# Tuning a helical minibinder against a kyphoscoliosis peptidase

The surface this binder covers is mostly helix, with small alanines and larger hydrophobic side chains set among charged ones. It belongs to kyphoscoliosis peptidase from Plakobranchus ocellatus, and the sequence shown may be a single domain of that protein.

Target: MQRSQEDLEEQVKVSYGDFCELRSLKHPPQAVKELFLALLLLLGEPVHKATDWRRRLRLLKTSKRDGVLQRMVELNVRHIDLGTALKAKDALKPFTVEIMRNVSAAAASFFLWACAMIEAVELQAADGK

The starting minibinder, 63 residues long: MSRRERRRRDRREIRRIRRELERRMTAGGLSPRVIRAILNKLFGQSTLEEARLLARLLRNRAQ

The two are predicted to dock like this:
Amino acid sequence: MQRSQEDLEEQVKVSYGDFCELRSLKHPPQAVKELFLALLLLLGEPVHKATDWRRRLRLLKTSKRDGVLQRMVELNVRHIDLGTALKAKDALKPFTVEIMRNVSAAAASFFLWACAMIEAVELQAADGK
Amino acid sequence: MSRRERRRRDRREIRRIRRELERRMTAGGLSPRVIRAILNKLFGQSTLEEARLLARLLRNRAQ
Repeated sequence: MQRSQEDLEEQVKVSYGDFCELRSLKHPPQAVKELFLALLLLLGEPVHKATDWRRRLRLLKTSKRDGVLQRMVELNVRHIDLGTALKAKDALKPFTVEIMRNVSAAAASFFLWACAMIEAVELQAADGK
Repeated sequence: MSRRERRRRDRREIRRIRRELERRMTAGGLSPRVIRAILNKLFGQSTLEEARLLARLLRNRAQ
């Protein structure tokens, strides 16, 4: 069975709902807090000015046009500073995809995405010499 | 359908998703080494549900 463009766009809407659901957790586990810190770092957000969870949530925009999901789609790993990627790596270091999967498939997916971007930045930095 | 058959079907679909993303990343000009590292990290440990979510996230809506 082949999917049409309309089917694919409907599936993107479901992924957006999964992101919003994670954002709205009343008592987010530390794994989710550190996951979103890593995402904000990779997206270039000024996390040093948002030191608590409530302020970081305000950086996690849900807009379809310039929100976190669209910016993840458009991310250029060549523009990510290595030092920033290593801070994101440190935030995620205590966790595994299995821990994130216990939260949700979306948390696991965002975790895998972040890990892939961090590795890409590290590889590009190694190749730059 | 058995549990074993579902697992084989799921792995086949994950490979299909991986190939589609590989084509897009190659067209975007990333080096083969970086592409392999990204794809291995995304899909080496993912479930089918996670792979589908990742595919939706990485689709590059402008392309």

The binder initially meets the target mainly through its second and third helices. Each variant adds mutations to the best design so far, called the template. Nothing here is measured: every structure and every effect on binding is a prediction.

## 1. What do L42I and E50L do together?

Predicted affinity is far lower, and the variant has no reliable placement on the target. In the template, binder L42 rests against target A116, while binder E50 forms a salt bridge with target R101 and a backbone hydrogen bond with S109. Leucine cannot form that salt bridge, and isoleucine suits helices less well than leucine, so either mutation could be responsible.

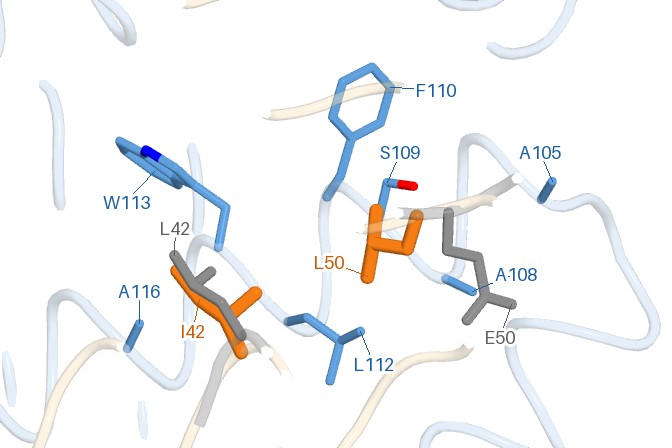
E50L and L42I, laid onto the earlier design's pose near target A105, S109 and A116, with old side chains gray, new ones orange and target residues blue. These views use one predicted model apiece and draw its polar contacts as dashes; only those that persist from model to model count as bonds in the text.

## 2. What follows from the charge reversal K41E?

This variant has much lower predicted affinity and no dependable binding position. Binder K41 lies along target C115 and A116 and pairs with E119. Glutamate probably turns that attraction into repulsion.

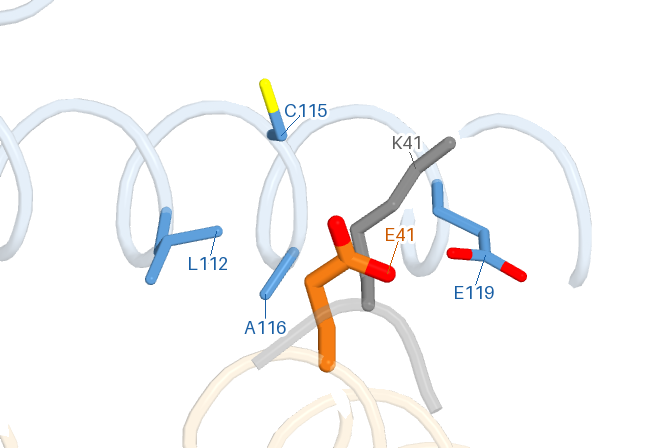
K41E with target C115, A116 and E119.

## 3. How does V34Q fare in the second helix?

Predicted affinity falls steeply, leaving the binder's placement uncertain. Binder V34 covers target A120, a small nonpolar spot that seems poorly matched to a longer, polar glutamine.

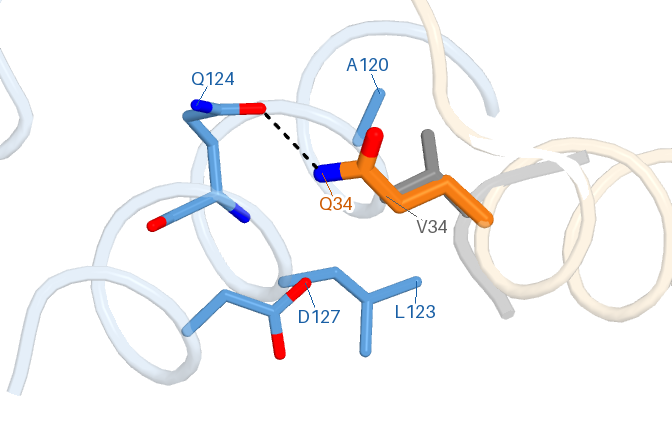
V34Q with target A120, L123 and Q124.

## 4. Does L53M make a difference?

Predicted affinity is about the same, so the template stays. Binder M53 keeps leucine's contacts with target A105 and S109 and trades S15 for A106, while binder E50 loses its hydrogen bond to target S109. Either hydrophobic side chain appears to fit.

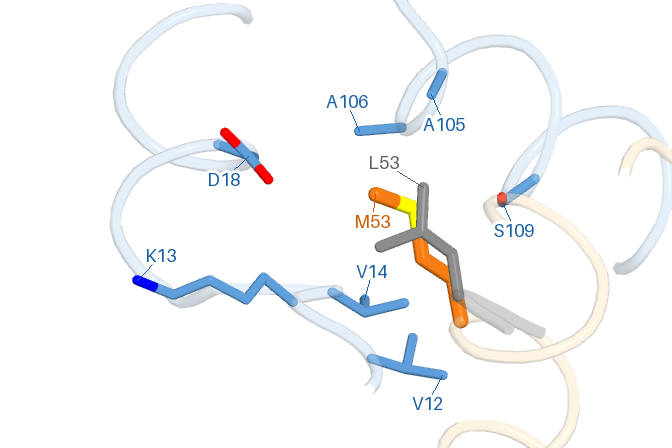
L53M with target A105, A106 and S109.

## 5. What happens with L42M and R59V?

The pair gives higher predicted affinity and becomes the template. Binder M42 still touches target A116 and now reaches W113, while V59 gives up arginine's contact with target L8. Flexible methionine may settle more easily here, but neither mutation is tested separately.

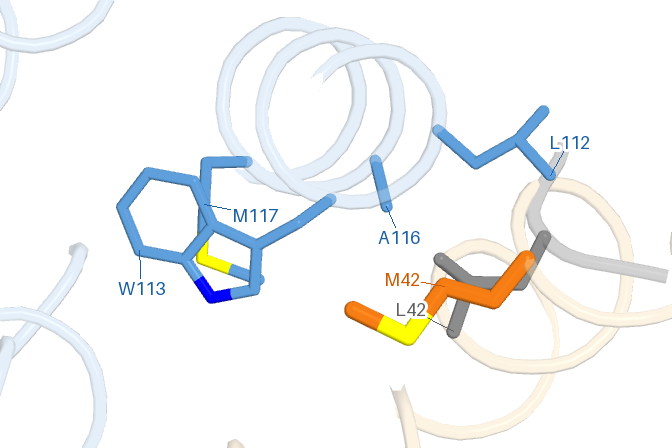
L42M with target W113 and A116.

## 6. Where do L39G, E50T and Q63N take the design?

They bring a much lower predicted affinity. Binder T50 only grazes target S109 and L112, having lost glutamate's salt bridge to R101 and hydrogen bond to S109. Binder positions 39 and 63 make no lasting contact before or after, although glycine at 39 could loosen the second helix. Losing E50 is a plausible cause, but it is not isolated.

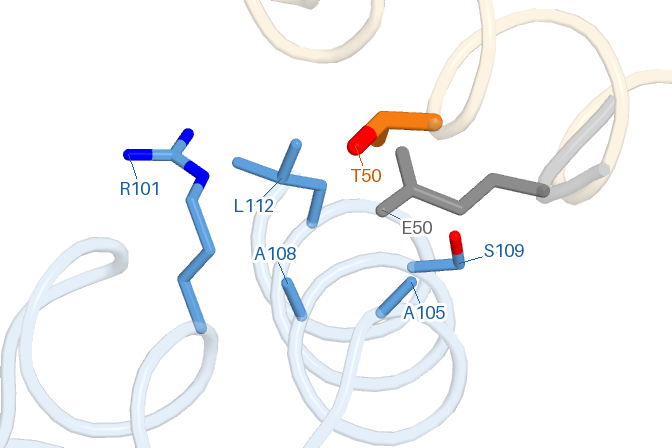
E50T with target R101, S109 and L112.

## 7. What does shortening a side chain with M42A do?

Predicted affinity is higher, and A42 is carried forward. Alanine gives up methionine's contact with target W113 and only brushes L112 and A116; binder K41 also loses its salt bridge to target E119. These contacts do not explain the gain. Perhaps a small, helix-favoring residue lets the surfaces sit together more comfortably.

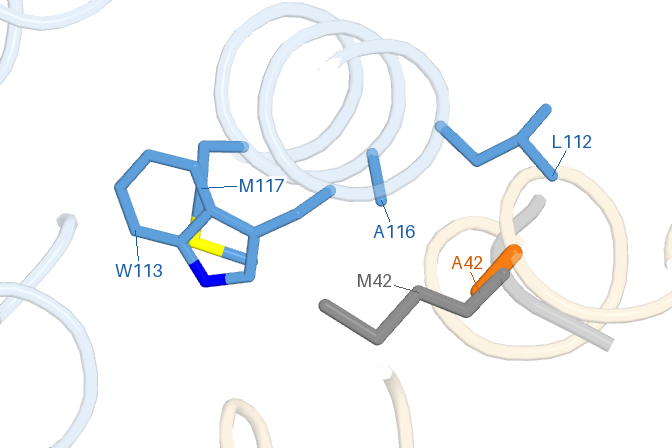
M42A with target L112, W113 and A116.

## 8. How does R61A play out near the binder's tail?

The template changes again, because predicted affinity is higher with alanine. Binder R61 touches target L75 and M117 and hydrogen-bonds to the L75 backbone, whereas A61 forms a backbone-to-backbone hydrogen bond with target V77. Binder G28 and L30 also gain contacts with target R78 and V77, respectively. Removing the long, charged side chain may let the tail settle closer.

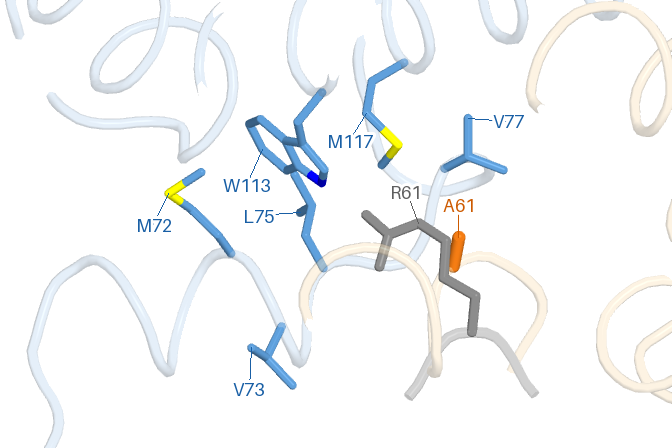
R61A with target L75, V77 and M117.

## 9. And next door, what about A62I?

Here predicted affinity is lower. Binder A62 makes a backbone hydrogen bond with target R78, but I62 has no steady contact, and the recent gains at binder G28 and L30 disappear. The branched side chain may displace the tail.

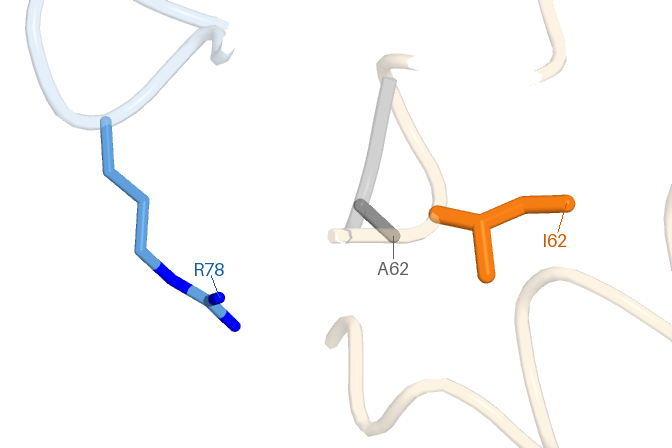
A62I with target R78.

## 10. What comes of R16E, R56G and A61V?

Together they yield higher predicted affinity, and all three enter the template. Binder position 16 swaps a contact with target M1 for a salt bridge with R3. G56 sheds arginine's contacts with target V12 and V73 and hydrogen-bonds to L8, backbone to backbone. V61 keeps the bond to target V77 and adds nonpolar contact with V77 and M117.

Binder E13 and R24 also gain polar links to target R3, and R24 to Q5. The first helix seems to engage the target's N-terminus more fully, though no single mutation can take the credit.

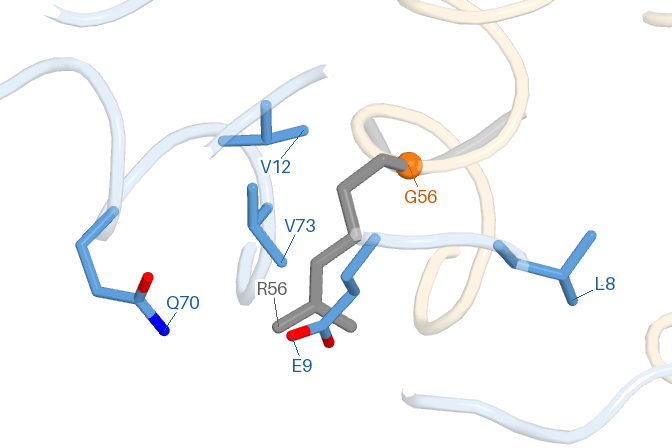
R56G with target L8, V12 and V73.

## 11. How does the template respond to S31A and L54K?

Predicted affinity drops sharply. Binder K54 keeps leucine's contacts with target S109 and L112 but loses W113, and A31 loses serine's faint contact with target D127. A charge probably sits badly in this hydrophobic patch, though S31 may also matter as a cap for the second helix.

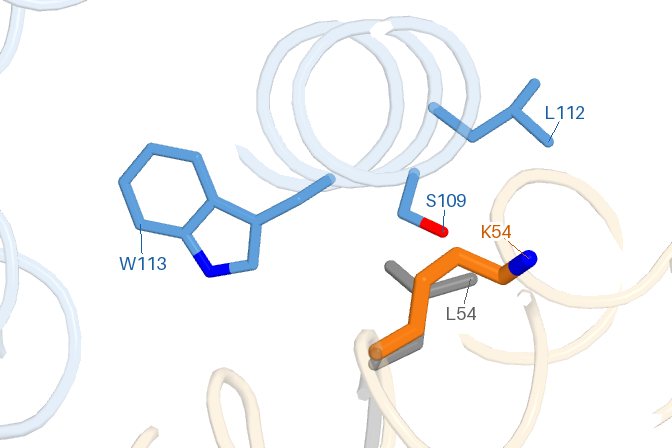
L54K with target S109, L112 and W113.

## 12. What is the effect of E49L, L54E and Q63E?

The variant's predicted affinity is far lower, and its position on the target is unresolved. In the template, binder E49 touches target A105, L54 lies against L112 and W113, and Q63 makes a backbone hydrogen bond with N76. A charge at binder position 54 is again a suspect, although it never appears alone.

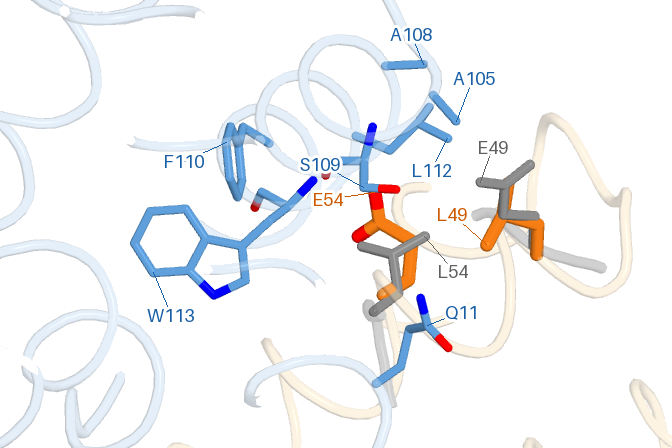
E49L and L54E, laid onto the earlier design's pose near target A105, L112 and W113.

## 13. What does A42I do on its own?

It leaves predicted affinity much lower. Binder I42 presses on target A116 where alanine only skims it, and the distant links from binder E16 and R24 to target R3 vanish. Since leucine and methionine are both tolerated in earlier templates, the trouble may be isoleucine's branching next to the backbone more than its size.

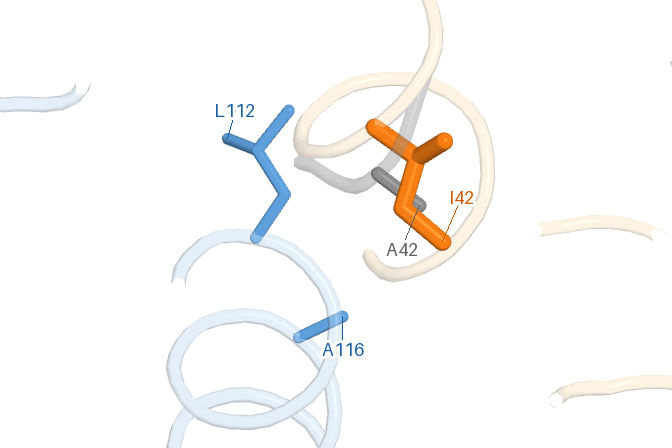
A42I with target L112 and A116.

## 14. Does I17V matter in the first helix?

Predicted affinity hardly moves, and I17 stays. Valine loosens the contact with target R3, while binder L53 gains one with target F110. Close packing at binder position 17 appears to matter little.

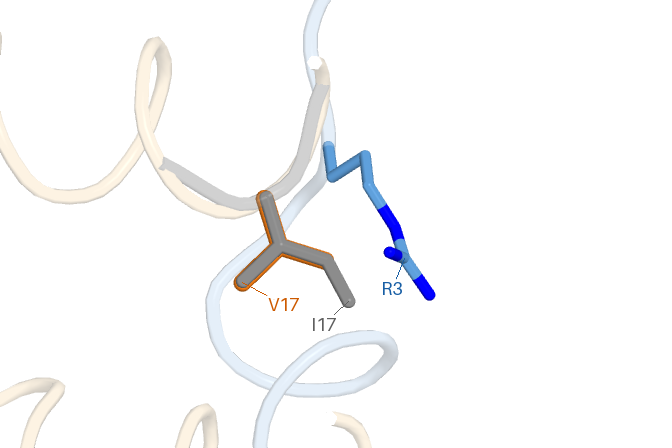
I17V with target R3.

## 15. What changes with I38L?

There is little change in predicted affinity, so the template is kept. Binder L38 covers target A116 as well as A120, but binder A37 and K41 lose their links to target E119. The gains and losses may roughly cancel.

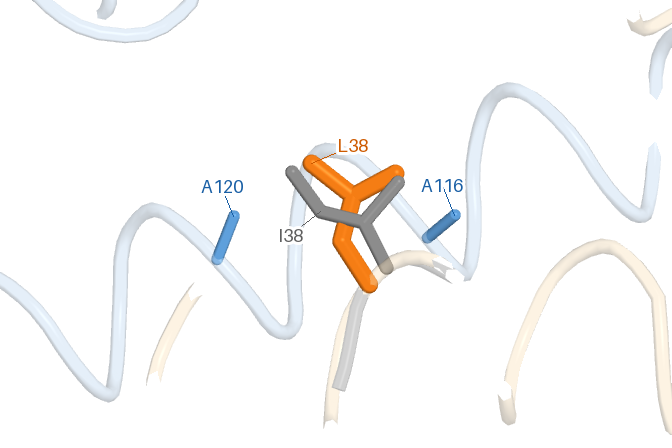
I38L with target A116 and A120.

## 16. How do G28Q, G29L and L53Y fare?

Predicted affinity is lower for this combination. Binder Q28 keeps glycine's backbone hydrogen bond to target R78, and L29 adds one. Binder Y53 hydrogen-bonds to target D18 but gives up leucine's contacts with Q11 and V12, while binder E16 and R24 lose their bonds to target R3. The larger side chains may shift the binder, though their separate effects are unknown.

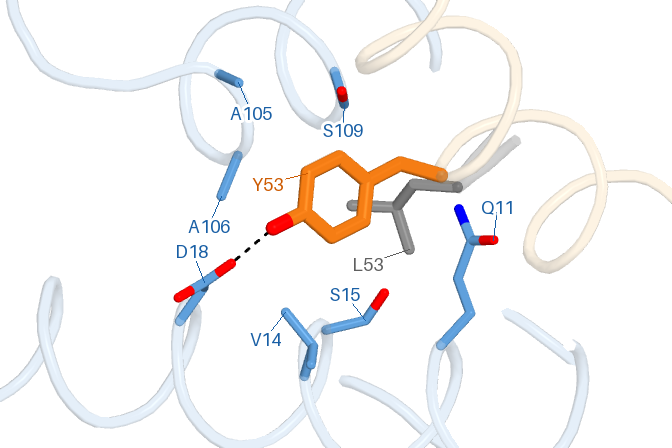
L53Y with target Q11, S15 and D18.

## What does this target want from a binder?

The best design is variant 10, which differs from the start by R16E, L42A, R56G, R59V and R61V. Its predicted affinity is far higher than the start's, and its interface is modelled with confidence.

Final sequence: MSRRERRRRDRREIREIRRELERRMTAGGLSPRVIRAILNKAFGQSTLEEARLLAGLLVNVAQ

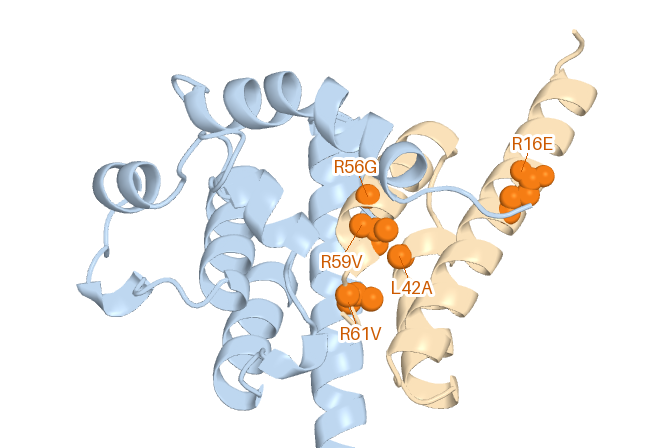
The final complex, with the target pale blue, the binder pale orange and side chains that differ from the start as orange spheres.

The predictions favor a hydrophobic center: binder V34 and isoleucine or leucine at 38 over target A120, leucine or methionine at 53 by target A106 and S109, and binder L54 and L57 against target W113. Around it they favor complementary charges, with binder K41 facing target E119, E50 facing R101, and E13 and E16 facing R3.

Compact residues do well elsewhere in the binder: alanine at 42 and 62, alanine or valine at 61 and, as part of a group of mutations, glycine at 56. The clearest things to avoid are glutamine at 34, glutamate at 41 and isoleucine at 42 or 62. Replacing E50 or putting a charge at 54 also looks unfavorable, though that evidence comes only from combined mutations.